Scientist: A protein surface mixes greasy side chains with polar groups that are content in water, and a binder has to cover the first without stranding the second. Here that surface belongs to the IRS-type PTB domain of human Docking protein 3.

The target is: EVGEFPVVVQRTEAATRCQLKGPALLVLGPDAIQLREAKGTQALYSWPYHFLRKFGSDKGVFSFEAGRRCHSGEGLFAFSTPCAPDLCRAVAGAIARQRERLPEL

The starting nanobody is: QVQLQESGGGLVQPGGSLRLSCAASGFTSSNALMSWVRQAPGEGREWVSSIDVDNGRTWYADSVKGRFTIARDNVKNTLYLLMDSLKSDDTAVYYCAKTEESSDGNVHEYWGQGTQVTVSS

The two are predicted to dock like this:
């Protein structure tokens, strides 16, 4: 259920503002996407699913729009990875499981 | 410029083994992720396994866990996929891919031309 996905952070304006670049690990928790340098390290950022405006994958890139309430600030975050379709499906699954626990969200 | 060339594919019986190789030229050892991805006829690409070039961490798709092993030879700059207990569902063209941050800060993704693996009796 919890997933870990190796990625390389794309250089978007939001990522640059957050000083995010290079290889990293996206970790899907029950309530948020986390970005970490490696497994077992502290998250650099956490994006609650509730605060994402949208997400998707296209041509080896997984992306989401962070909303204003995210600690990262709002904006587009994009991650290059050959596992982008799997990552996108896993995020959709995590959101569905969250909604089963918190249905008014 | 980065070039990737896969080899080692072929015809194998179910339960058999193969080792795929991906020779990389122009490759450096940092800020990169190397991966194996496969595509069966008429299907989309399916991620198989990845390795972080810097620290050697590995990840596997559930469909191949326990059967496939990704490895890298830093001396030869070569990526491997060791495939055991092959099934007909593993039949596909296998691609080597590299995702890296270049010196200008942009992220690039490079692909080889693929090597065919056919699992058939």
């Amino acid at each position: 259920e919890v997933g870990e996905f190796p990625v390389v952070v794309q250089r978007t304006e939001a990522a640059t503002r957050c000083q995010l670049k290079g290889p990293a690990l996206l970790v899907l928790g029950p309530d948020a996407i986390q970005l970490r340098e490696a497994k077992g390290t502290q998250a650099l950022y956490s994006w609650p699913y509730h605060f994402l405006r949208k997400f998707g994958s296209d041509k080896g890139v997984f992306s989401f729009e962070a909303g204003r309430r995210c600690h990262s600030g709002e904006g587009l975050f994009a991650f290059s990875t050959p596992c982008a379709p799997d990552l996108c499906r896993a995020v959709a699954g995590a959101i569905a499981r969250q909604r089963e626990r918190l249905p008014e969200l | 410029q980065v070039q990737l060339q896969e080899s080692g594919g072929g015809l194998v019986q179910p339960g058999g083994s193969l080792r795929l190789s991906c020779a990389a030229s122009g490759f450096t050892s940092s800020n990169a992720l190397m991966s194996w991805v496969r595509q069966a006829p008429g299907e989309g690409r399916e991620w198989v396994s990845s390795i972080d070039v810097d620290n050697g961490r590995t990840w596997y798709a559930d469909s191949v866990k326990g059967r496939f092993t990704i490895a890298r030879d830093n001396v030869k700059n070569t990526l491997y996929l060791l495939m055991d207990s092959l099934k007909s569902d593993d039949t596909a063209v296998y691609y080597c891919a590299k995702t890296e941050e270049s010196s200008d800060g942009n992220v690039h993704e490079y692909w080889g031309q693929g090597t065919q693996v056919t699992v058939s009796s």

Colleague: Each chain is numbered sequentially, without an antibody scheme. All structures and outcomes here are computed by a model rather than measured.

Scientist: What happens with the binder swaps S50→F + E101→Q + G105→E?

Colleague: S50 is in CDR2 and the others in CDR3, with no contacts to assign because the starting nanobody has no reliable placement. Predicted binding is reduced. This design cannot be placed either, so the cause is unclear.

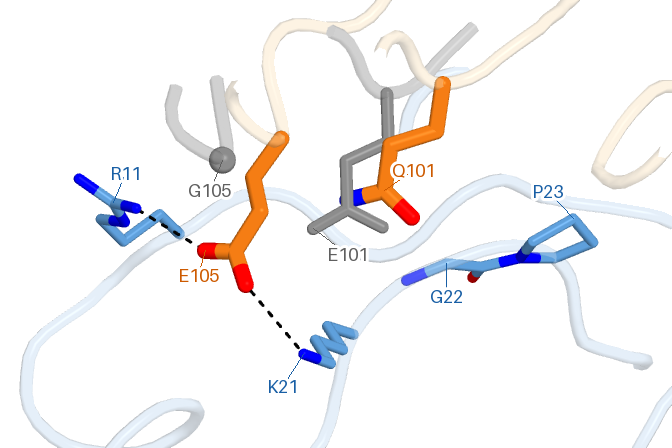
E101→Q + G105→E near target R11, K21, G22 and P23, with old side chains gray, new ones orange and target residues blue. In every panel, a dashed line is a polar contact in that particular model; only those that persist from model to model count as bonds in the text.

Scientist: And V107→P, in CDR3 of that same unplaced starting design?

Colleague: Predicted affinity is far higher, making this the best design so far. P107 makes no consistent target contact, so its contacts don't explain the gain. Proline restricts the backbone and may favor a useful loop shape in this sequence.

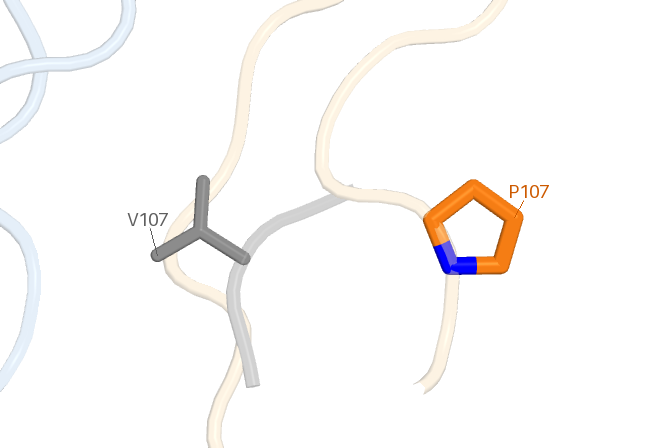
V107→P, with the old binder laid onto the new pose.

Scientist: With P107 carried forward, what about E109→I?

Colleague: E109, in CDR3, grazes target G60, T81 and P82. Predicted binding is essentially unchanged. Isoleucine settles against all three, but losses elsewhere, including binder E101's salt bridge to target R11, may offset that.

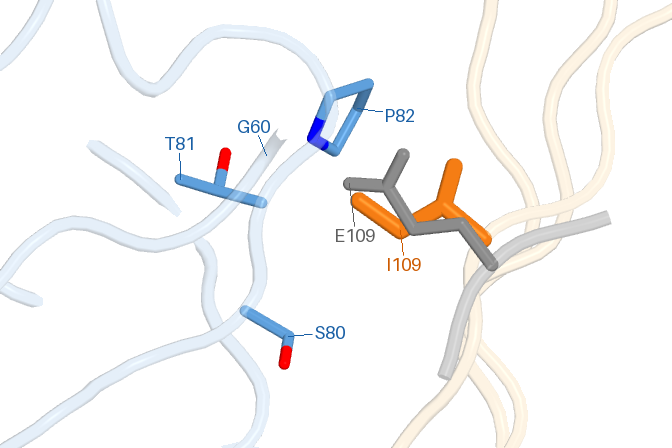
E109→I beside target G60, S80, T81 and P82.

Scientist: What does S103→Q do?

Colleague: This CDR3 serine only brushes target R11. The modelled interface is about as good as before, and serine stays. Glutamine finds no lasting partner, suggesting the position contributes little.

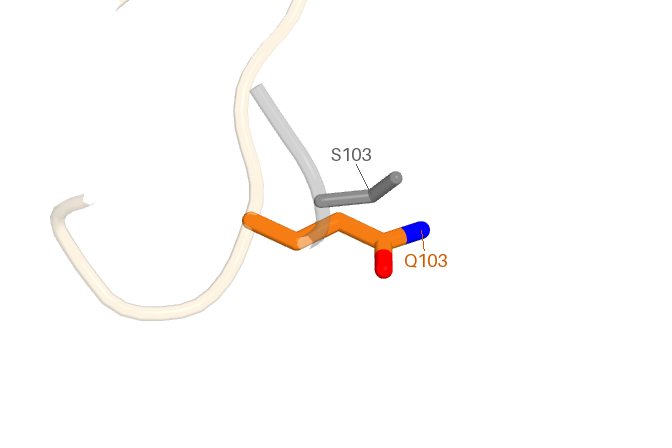
S103→Q, with the old binder superimposed on the new pose.

Scientist: How about D52→F in CDR2?

Colleague: D52 lies against target P23. The swap gives a better predicted binder and is kept. The pose shifts, with F52 covering target P6, P23, A24 and A38, and binder R57 forming a salt bridge with target E4. An aromatic ring probably suits these prolines and alanines better than a carboxylate, which is costly to take out of water.

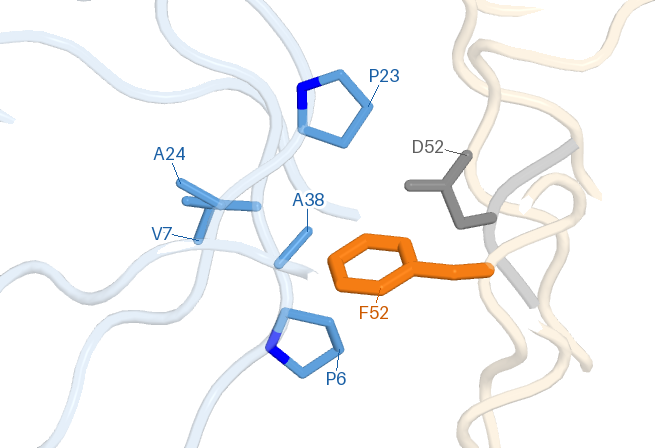
D52→F among target P6, V7, P23, A24 and A38.

Scientist: What comes of adding L33→S + N106→S?

Colleague: L33 in CDR1 rests on target P6, while N106 in CDR3 hydrogen-bonds to the backbone of target R11. The modelled interface deteriorates sharply, leaving no reliable placement. Losing leucine's nonpolar bulk is a plausible cause, but the pair doesn't isolate it.

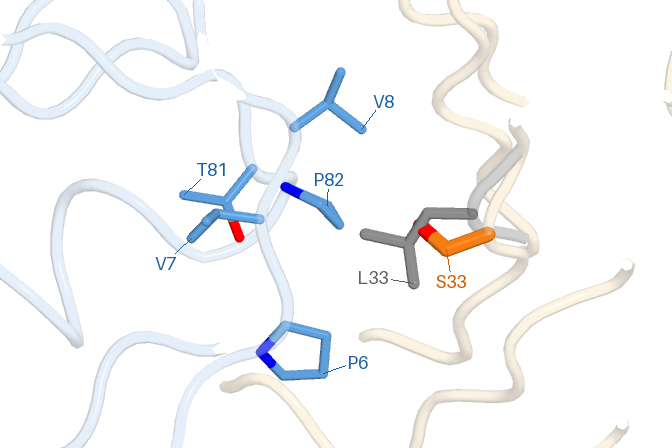
L33→S near target P6, V7, V8, T81 and P82.

Scientist: And N106→R alone, replacing that same partner of target R11?

Colleague: Predicted affinity holds about level, so N106 stays. Arginine has no steady contact, while the backbones of binder E100 and S102 gain hydrogen bonds to target Q10. The loop seems able to trade one set of contacts for another.

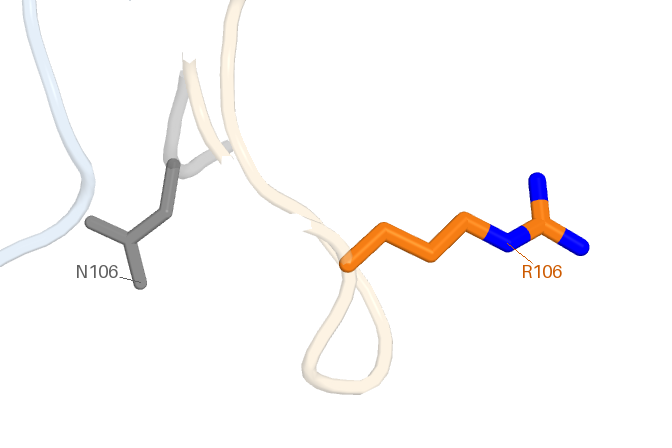
N106→R, with the old binder overlaid on the new pose.

Scientist: What about R57→N + T99→V?

Colleague: R57 in CDR2 has its salt bridge to target E4, and T99 in CDR3 sits against target V8. Predicted binding is about the same, and neither swap is kept. N57 merely skims target A38, while V99 contacts target V8 and P82. Added packing may balance the lost charge pair, or neither may matter much.

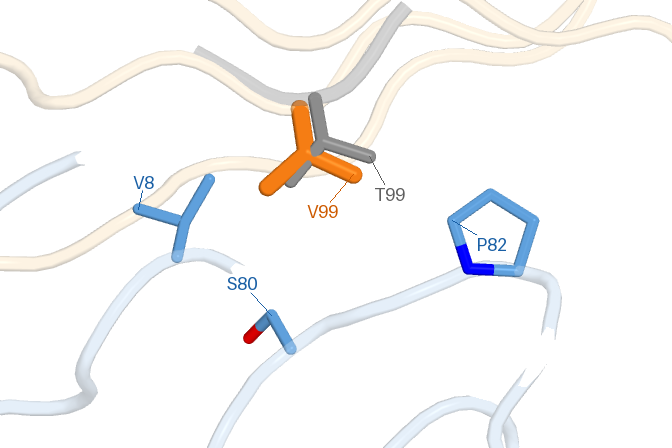
T99→V beside target V8, S80 and P82.

Scientist: How does D54→S + E101→W fare?

Colleague: D54 in CDR2 forms a salt bridge with target K39, and E101 lightly touches target K21, G22 and P23. The pair is expected to hurt. W101 lies against target V8, G22 and P23, but S54 hardly reaches K39. Losing the salt bridge may outweigh the new packing.

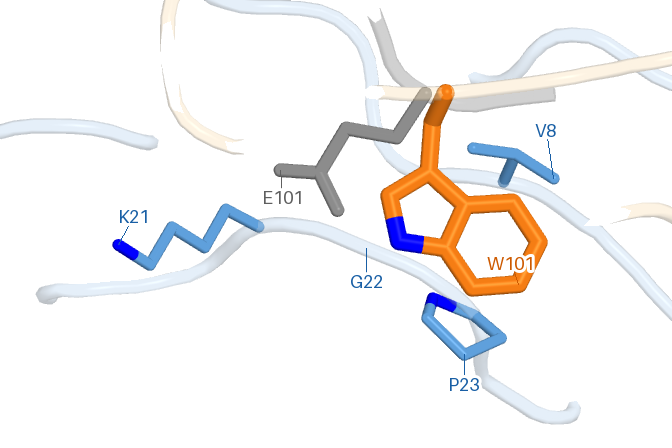
E101→W beside target V8, K21, G22 and P23.

Scientist: And E101→F + P107→Y?

Colleague: E101 has those same light contacts, and P107 by now nestles against target V8, V9, Q10 and S80. Predicted affinity is far lower, with no dependable pose. Tyrosine may be too large for proline's place, though the phenylalanine could also be responsible.

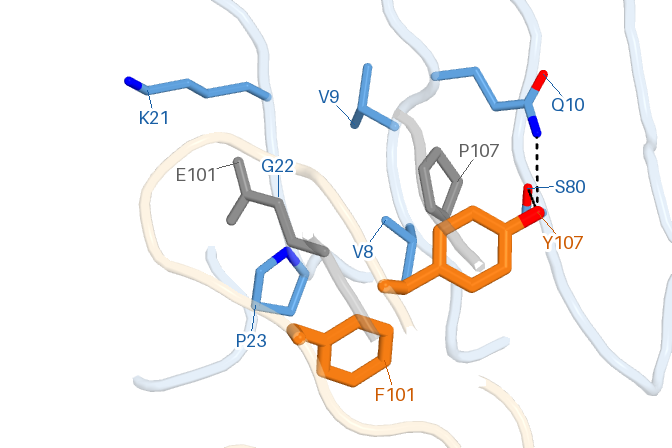
E101→F + P107→Y near target V8, Q10, P23 and S80.

Scientist: What about E101→I + D104→Q?

Colleague: E101 again skims target K21 to P23, and the backbone of D104, also in CDR3, hydrogen-bonds to target R11. This is a much poorer predicted binder. It cannot be placed reliably, so contacts offer no explanation. Removing both negative charges might alter the loop's behavior.

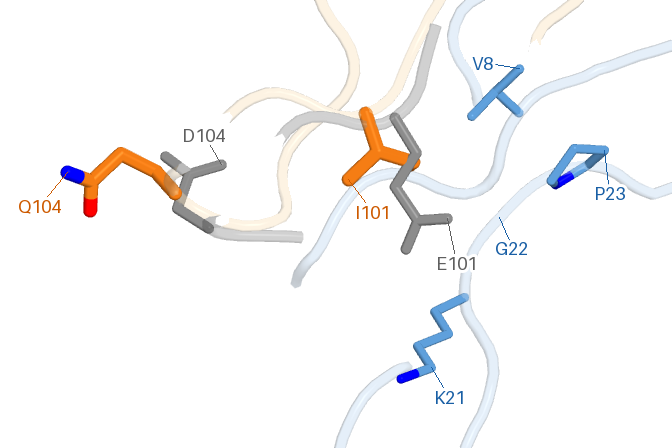
E101→I + D104→Q with target V8, K21, G22 and P23.

Scientist: What does L33→W + E101→W + E109→I give?

Colleague: L33 rests on target P6, E101 grazes target K21 to P23, and E109 just reaches target P82. Predicted binding is slightly improved, and this becomes the best design so far. On the target, W33 covers P6, V7 and L25 and hydrogen-bonds to V7's backbone. W101 spans V8 and K21 to P23, and I109 meets G60, T81 and P82. Broader nonpolar coverage probably helps, though no single swap can take the credit.

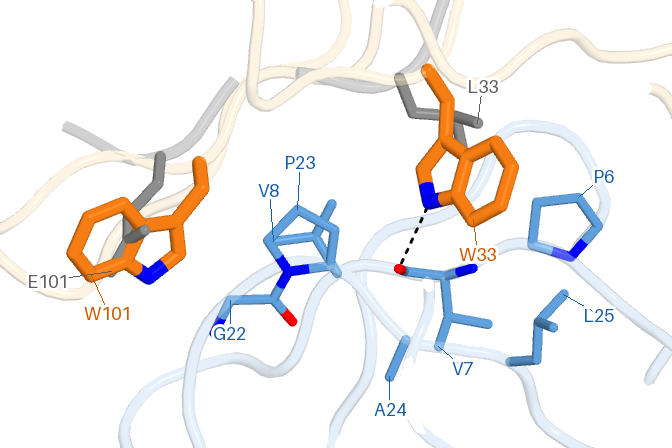
L33→W + E101→W near target P6, V7, V8, P23 and L25.

Scientist: From there, what about T99→F?

Colleague: T99 now sits against target V8 and S80. The modelled interface deteriorates. Phenylalanine leaves V8 for target S80, T81 and P82, while binder P107 loses target Q10 and binder I109 loses target G60. The ring may be displacing the rest of CDR3.

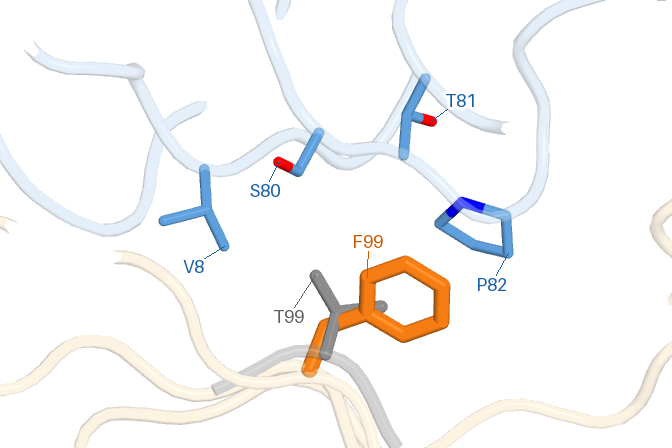
T99→F beside target V8, S80, T81 and P82.

Scientist: And W101→I + P107→V?

Colleague: W101 covers target V8 and K21 to P23, and P107 contacts target V8, Q10 and S80. Predicted affinity is higher, and both swaps are carried forward. I101 touches only V8, and V107 keeps proline's partners, so contacts don't explain the gain. Context apparently matters: valine is the starting residue, and I101 also appears in the much poorer design with Q104.

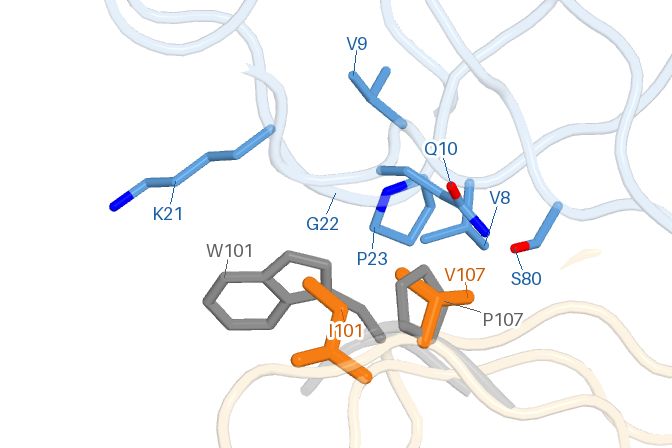
W101→I + P107→V near target V8, Q10, P23 and S80.

Scientist: What happens with S50→M + F52→L + T99→R?

Colleague: S50 touches target P6, F52 lies on target P23, A38 and K39, and T99 meets target V8 and S80. Predicted binding is greatly reduced, and no trustworthy pose remains. Crowding at 50, losing the ring at 52 or burying a charge at 99 could each contribute.

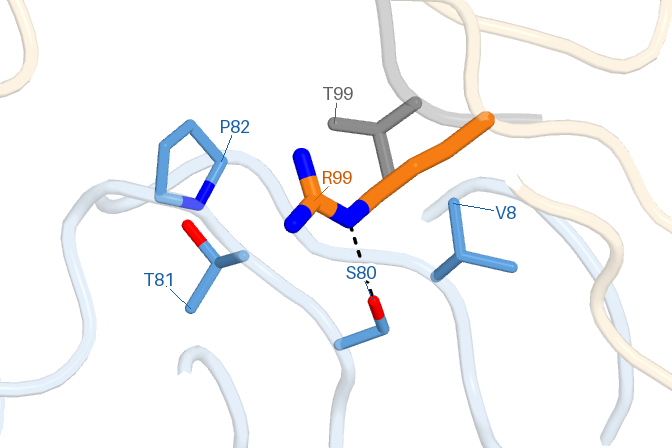
T99→R near target V8, S80, T81 and P82.

Scientist: How about R57→Q + T99→I + V107→G?

Colleague: R57 now hydrogen-bonds to the backbone of target G40. T99 and V107 both contact target V8 and S80, with V107 also reaching Q10. Together the swaps are expected to hurt. Q57 only brushes target A38 to G40, I99 meets target V8 and P82, and G107 hydrogen-bonds through its backbone to target Q10 and S80. Lost packing and added flexibility at 107 may be costly, as may losing arginine's bond.

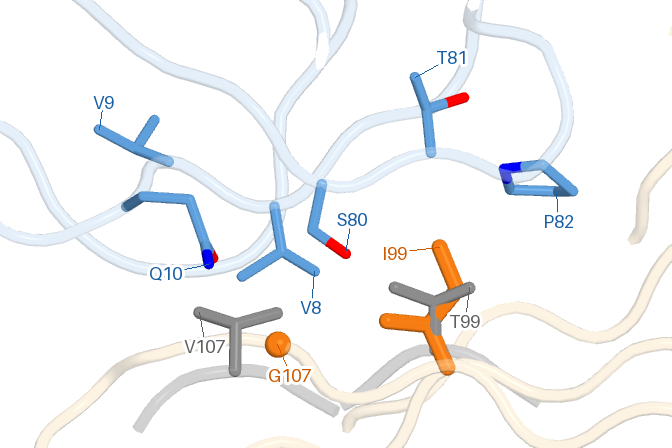
T99→I + V107→G near target V8, Q10, S80 and P82.

Scientist: And N55→M?

Colleague: N55, in CDR2, makes glancing contact with target A38 and K39. Predicted affinity is slightly lower. Methionine leans on K39 while binder D54 loses its packing there, so the two may compete for that lysine.

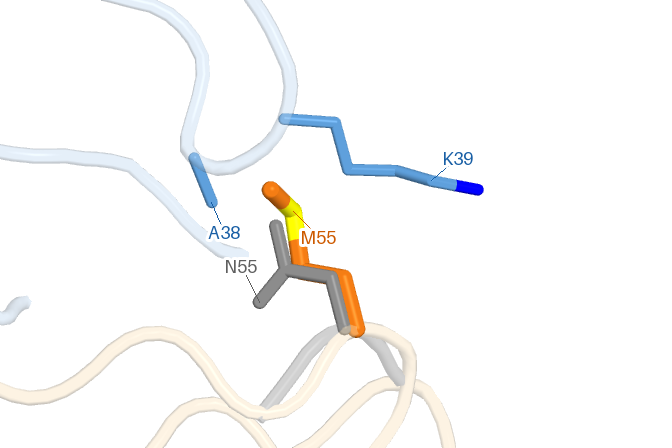
N55→M beside target A38 and K39.

Scientist: Which design is best overall?

Colleague: It carries L33→W + D52→F + E101→I + E109→I, with position 107 back at valine. It is a far better predicted binder than the start, with a confidently modelled interface.

Its sequence is: QVQLQESGGGLVQPGGSLRLSCAASGFTSSNAWMSWVRQAPGEGREWVSSIFVDNGRTWYADSVKGRFTIARDNVKNTLYLLMDSLKSDDTAVYYCAKTEISSDGNVHIYWGQGTQVTVSS

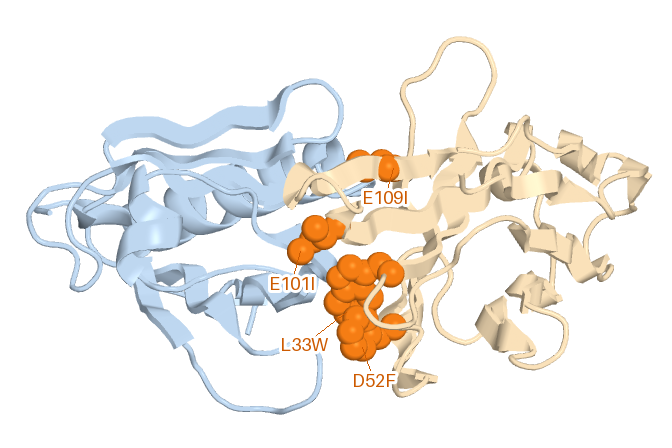
The whole final complex, with the target pale blue, the binder pale orange and side chains that differ from the start as orange spheres.

Scientist: So what does this target want from a binder?

Colleague: The predictions favor nonpolar cover for its prolines and valines. The clearest case is an aromatic ring at binder position 52, over target P23 and A38. Combined swaps support tryptophan at 33, against target P6, V7 and L25, and branched aliphatic side chains at 101, 107 and 109, along target V8, S80 and P82. Binder position 99 appears to suit a small residue such as threonine or valine. The framework also takes part, with binder V37 and W111 on target P82 and binder W47 on target P6 and C83.

Around that patch, the favored design keeps polar partners: binder D54 for target K39, R57 for the backbone of target G40, and W59 for target E4. The predictions disfavor phenylalanine at 99 and, mildly, methionine at 55. With less certainty, since the swaps come in groups, they also argue against serine at 33 or 54, bulk at 50, arginine at 99, and tyrosine or glycine at 107.